# Designing a minibinder for a Mycobacteriales oxidoreductase

The starting design was a 64-residue minibinder that laid two helices against an NAD(P)-dependent oxidoreductase from Mycobacteriales. All structures and binding outcomes here were computed predictions, not laboratory measurements.

Target sequence, possibly a single domain: MTFTRHSVSFLGLGDMGSVLARTAMNAGHPTLVWNRTAARTAALVEEGATAAADPAQALDADLIVVCLFDQASVHEVLDPVVHRLAGRRLVNLTTTSPNGARELARWAASHGAEYLDGGIMATPEMIATPQSAILYSGSATAFEEHRELLELWGATEFFGDDVKTGLRVAGV

Starting design: MTEEERKDKEDRAFGKKLLMIYAPMVEFAEQNGKDVDEYAEIAERKIEENLEKYKVFMEKKYKR

The binder's first helix rested I21, P24, M25 and F28 along the target's stretch from M121 to Q131. Its second helix met the same region through Y39 and K46, while K53 formed a salt bridge with target D117 and F57 lay against target F159.

1. Y39R/E52K replaced a tyrosine that hydrogen-bonded to target T123 and touched M126, and a glutamate beside target P98. Predicted affinity fell sharply, and the binder could not be placed reliably. Losing the tyrosine's ring and hydroxyl was a plausible cause, though the charge reversal may have contributed.

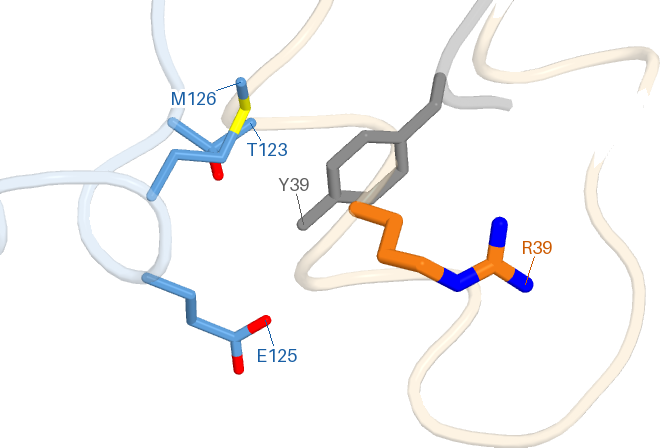
Y39R is overlaid on the earlier pose near target T123, E125 and M126, with the old side chain gray, the new one orange and target residues blue. Only one of the repeated predictions is pictured each time, with dashes for its possible hydrogen bonds; the text follows the consensus of the predictions, so the two can differ.

2. F14L/P24H changed a phenylalanine with no lasting target contact and a proline against target Q131. The variant was more likely to bind, by the model, and became the best design so far. L14 found no steady partner, H24 kept the proline's, and binder Y54 gained contact with target F159. Removing a proline may have steadied the first helix, although neither substitution was tested alone.

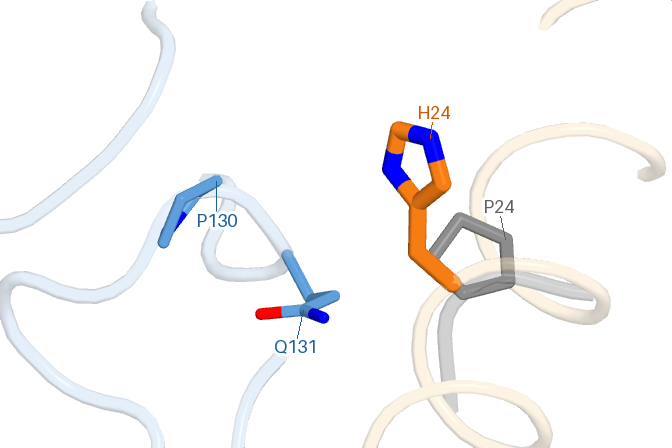
P24H is shown with target P130 and Q131.

3. I21V/K53N shortened an isoleucine on target M121 and a lysine that paired with target D117, hydrogen-bonded to T96 and touched P98 and A101. Predicted affinity fell. In a shifted pose, V21 still met target M121, but N53 had no stable partner and binder Y54 left target L135 and F159. Asparagine probably lacked the reach and charge to replace lysine.

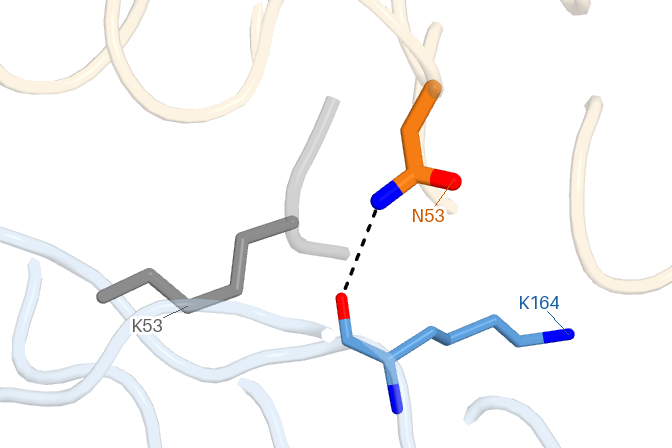
K53N is shown near target K164, with the old binder overlaid on the new pose.

4. E27R/F28Y/N50S altered a phenylalanine nestled among target E125, M126, T129 and Q131. Binder E27 had only grazed target Q131, and N50 target G119 and M121. The variant was far less likely to bind, by the model, and its placement was uncertain. Tyrosine's extra hydroxyl may have fitted poorly, but any of the three changes could have mattered.

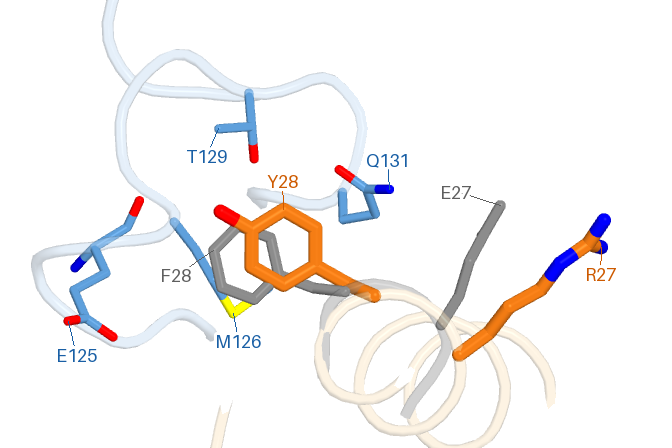
F28Y and E27R are overlaid on the earlier pose near target E125, M126, T129 and Q131.

5. Y39L/K53L put leucines in place of the tyrosine hydrogen-bonded to target T123 and E125 and the lysine held by target T96 and D117. This was predicted to impair binding severely, and no dependable pose emerged. Leucine's side chain forms neither hydrogen bonds nor salt bridges, so it probably suited these polar partners badly.

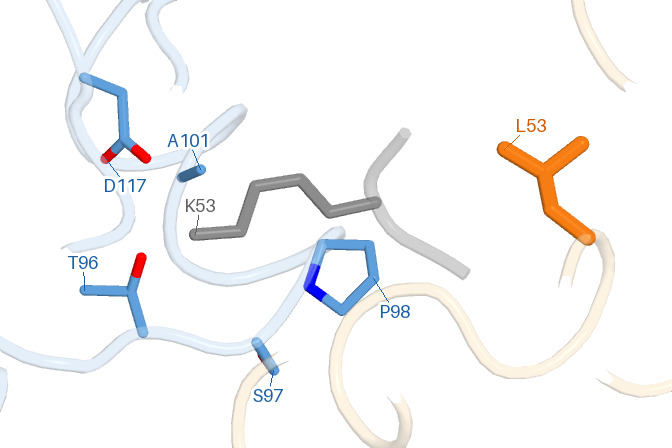
K53L is overlaid on the earlier pose near target T96, P98 and D117.

6. K17Q/I42M changed a lysine that paired with target E157 and touched F159, and an isoleucine against target T123. Predicted affinity dropped steeply. M42 kept the isoleucine's partner, but Q17 made no lasting contact, and binder M25 lost target A122. The missing salt bridge was the likeliest explanation, since glutamine carries no charge.

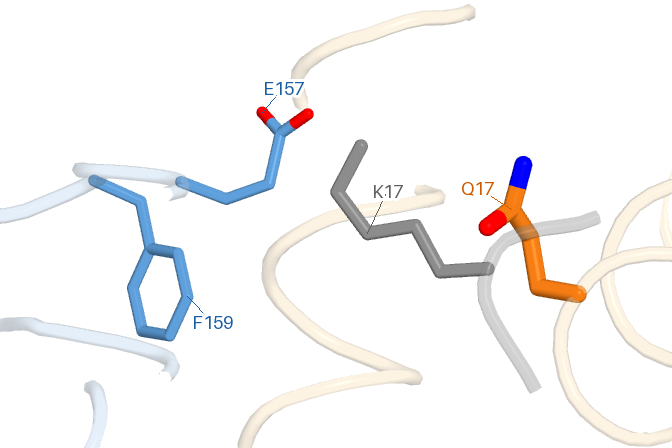
K17Q is shown with target E157 and F159.

7. M25I/E59D replaced a methionine lying on target A122 and M126 and a glutamate with no steady partner. The pair was predicted to impair binding. The pose moved, and I25 reached only target M126. Binder Y39 lost that same residue, while I21 picked up target A133. Isoleucine, shorter and branched near the backbone, may have filled the site less well.

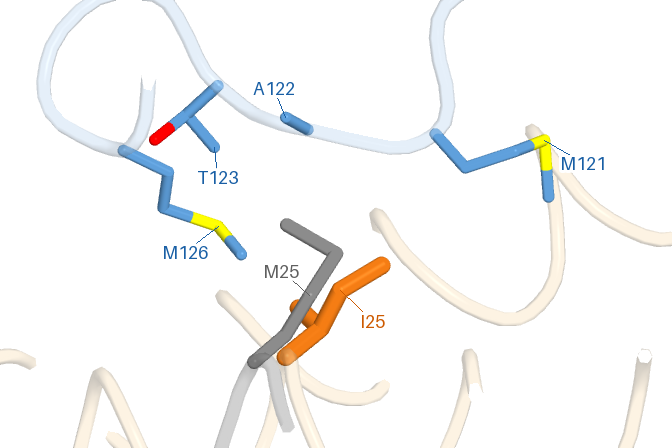
M25I is shown with target M121, A122, T123 and M126.

8. K46Y/Y62N exchanged a lysine that lay along target M121 and hydrogen-bonded to the backbone of I120 and A122, plus a tyrosine outside the interface. Predicted affinity fell heavily, with no convincing placement for the binder. A rigid ring at position 46 probably could not reproduce the flexible lysine's backbone bonds.

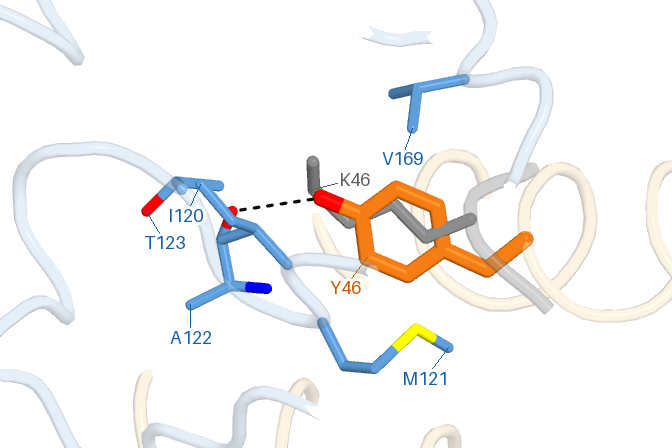
K46Y is shown with target I120, M121, A122 and T123.

9. K17A/Y39T trimmed the lysine paired with target E157 and the tyrosine contacting target T123, E125 and M126. The model made this variant much less likely to bind and left its pose unresolved. Both replacements were probably too short to reach the old partners, though their effects could not be separated.

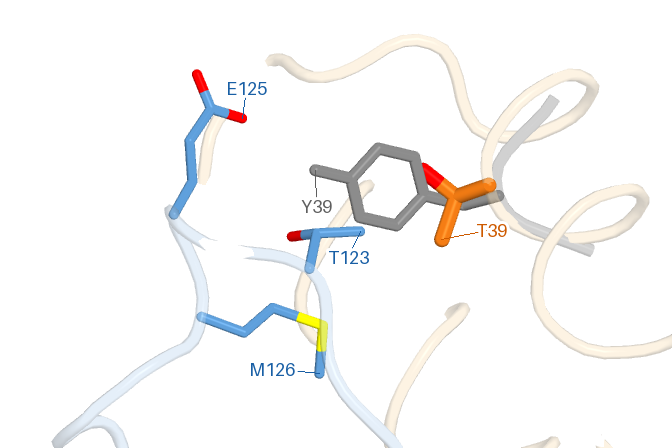
Y39T is overlaid on the earlier pose near target T123, E125 and M126.

10. Y54W/R64M enlarged a ring resting on target L135 and F159 and replaced the terminal arginine, which had no stable contact. Predicted affinity was about the same, and the variant was not kept. W54 touched target F159 alone and M64 stayed free, suggesting that extra bulk here offered little.

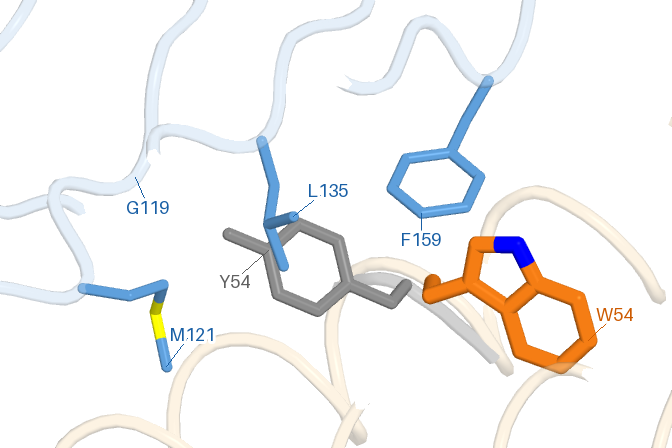
Y54W is shown with target G119, M121, L135 and F159.

11. F57M/E59L changed a phenylalanine that brushed target F159 and D162, and the unengaged glutamate at position 59. Predicted binding was essentially unchanged, so neither substitution was carried forward. The pose shifted, with M57 just reaching target R102 and S137. This edge of the interface appeared tolerant.

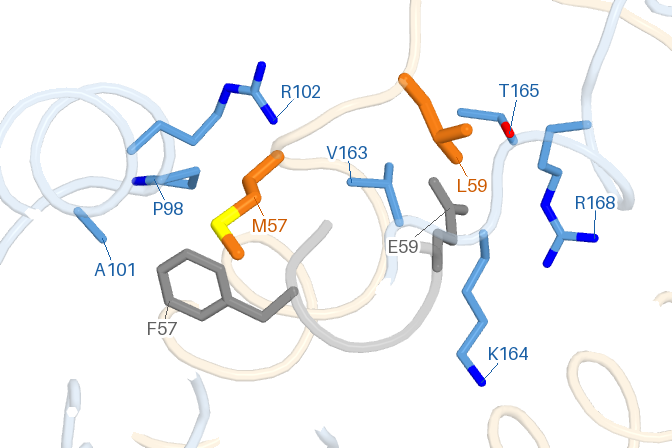
F57M and E59L are shown near target P98, R102 and K164, with the old binder overlaid on the new pose.

12. F28Y/R45M/K61L altered the phenylalanine among target E125, M126, T129 and Q131, an arginine without a steady partner, and a lysine skimming target D162. Predicted affinity fell sharply, and no reliable pose was found. Both variants containing F28Y had now fared badly, which cast suspicion on the hydroxyl without isolating it.

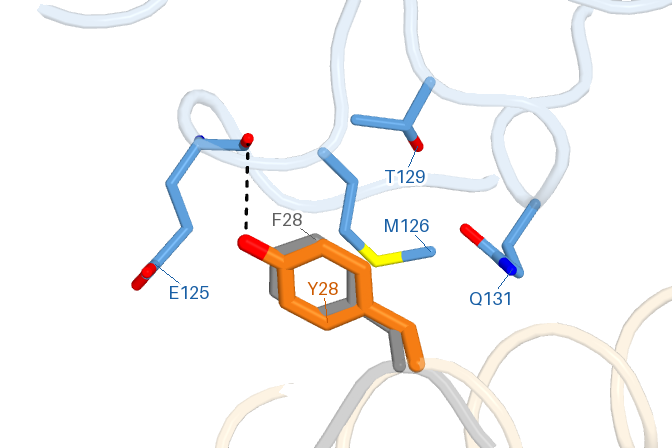
F28Y is shown with target E125, M126, T129 and Q131.

13. H24M/K46R/E49K replaced the histidine on target Q131, the lysine bonded to the target backbone at I120 and A122, and a glutamate grazing target T95 and T96. These substitutions were predicted to impair binding greatly and left the pose uncertain. Arginine preserved the charge at position 46, so its broader tip may have been the problem, though the other changes remained suspects.

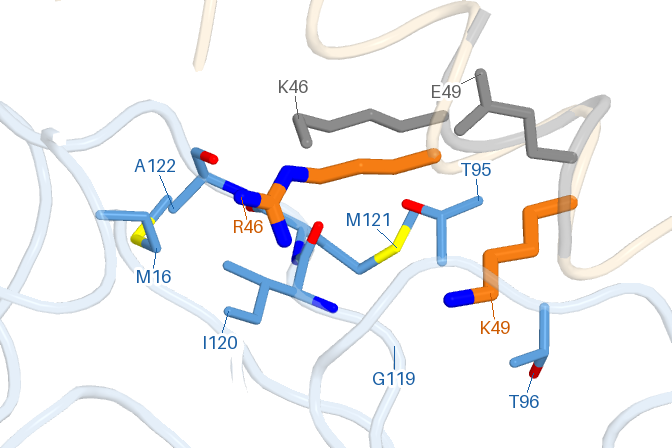
K46R and E49K are overlaid on the earlier pose near target T95, T96, I120 and A122.

14. H24K/M25F/N50E changed the histidine on target Q131, the methionine on target A122 and M126, and the asparagine brushing target G119 and M121. Predicted affinity rose, making this the best design so far. K24 kept the histidine's partner, F25 added target M121 to the methionine's, and E50 settled against target M121 and L135. Fuller packing around M121 plausibly outweighed binder Y54's loss of target L135 and F159.

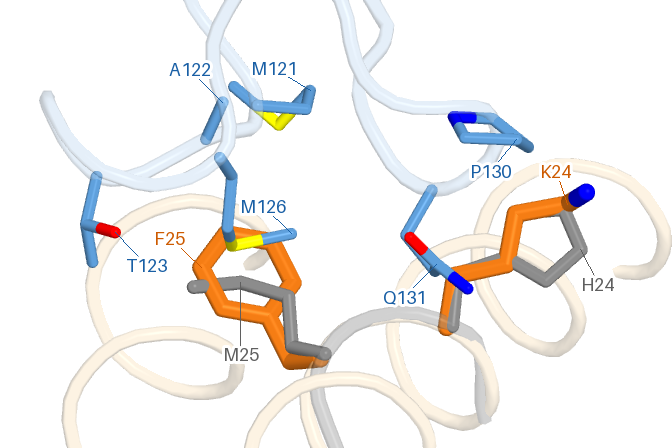
M25F and H24K are shown with target M121, A122, M126 and Q131.

15. L14F/E49S restored phenylalanine where leucine had come to touch target F159, and shortened a glutamate skimming target T95. The variant was more likely to bind, by the model, and was carried forward. F14 met target L135, S49 lightly touched target T96, and binder K53 regained its hydrogen bond to the T96 backbone. Either substitution could have helped, especially as the reverse change, F14L, had also been part of an improvement.

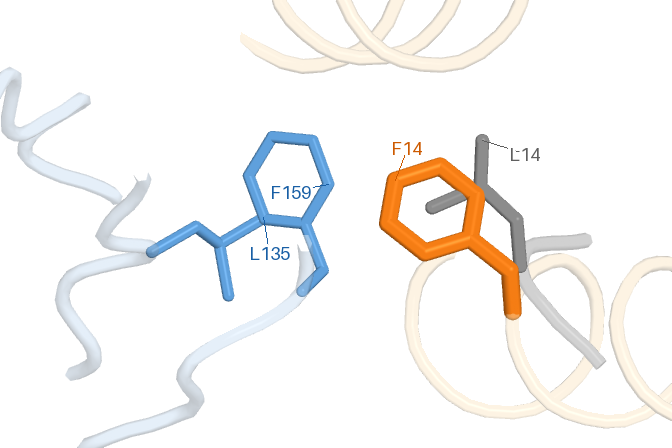
L14F is shown with target L135 and F159.

16. L18F/E50D enlarged a leucine with no lasting contact and shortened the glutamate on target M121 and L135. Predicted affinity fell. F18 found no steady partner, and D50 touched target G119 and M121 but missed L135. Binder E27 gained target Q131, while K53 lost its backbone bond to target T96. Aspartate may have been one carbon too short.

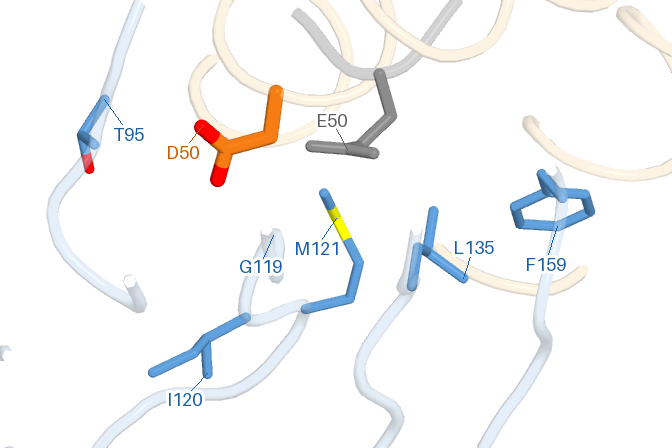
E50D is shown with target G119, M121 and L135.

The best design overall was variant 15, which differed from the start by P24K/M25F/E49S/N50E. Its predicted binding was far better than the starting design's, and its interface was modelled with confidence.

Final design: MTEEERKDKEDRAFGKKLLMIYAKFVEFAEQNGKDVDEYAEIAERKIESELEKYKVFMEKKYKR

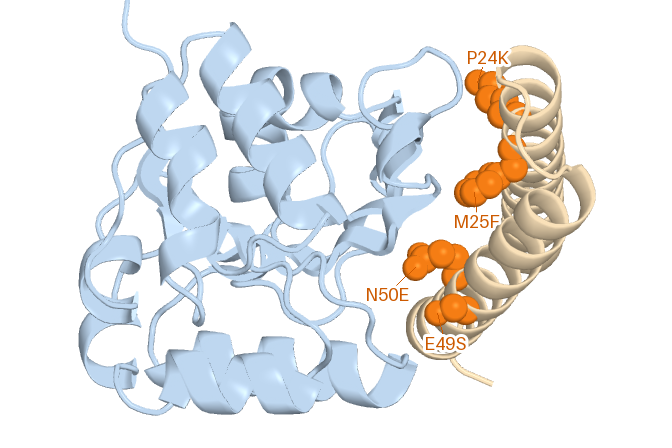
The final complex is shown with the target pale blue, the binder pale orange and side chains that differ from the start as orange spheres.

The predictions favored a binder that covered the target's hydrophobic M121, A122, M126 and L135. In the best design, that meant phenylalanines at binder positions 25 and 28, isoleucine at 21, and a glutamate at 50 long enough to reach target L135. Histidine or lysine at 24 and serine at 49 also accompanied gains.

Around that patch, the model preferred specific polar partners: binder K17 for target E157, Y39 for target T123 and E125, K46 for the target backbone at I120, and K53 for target D117 and T96. Binder positions 54 and 57 looked more forgiving.

The predictions argued against replacing those three lysines or Y39, adding a hydroxyl at 28, or using isoleucine at 25 or a short side chain at 50. Because substitutions always came in groups, each single-position preference remained an inference.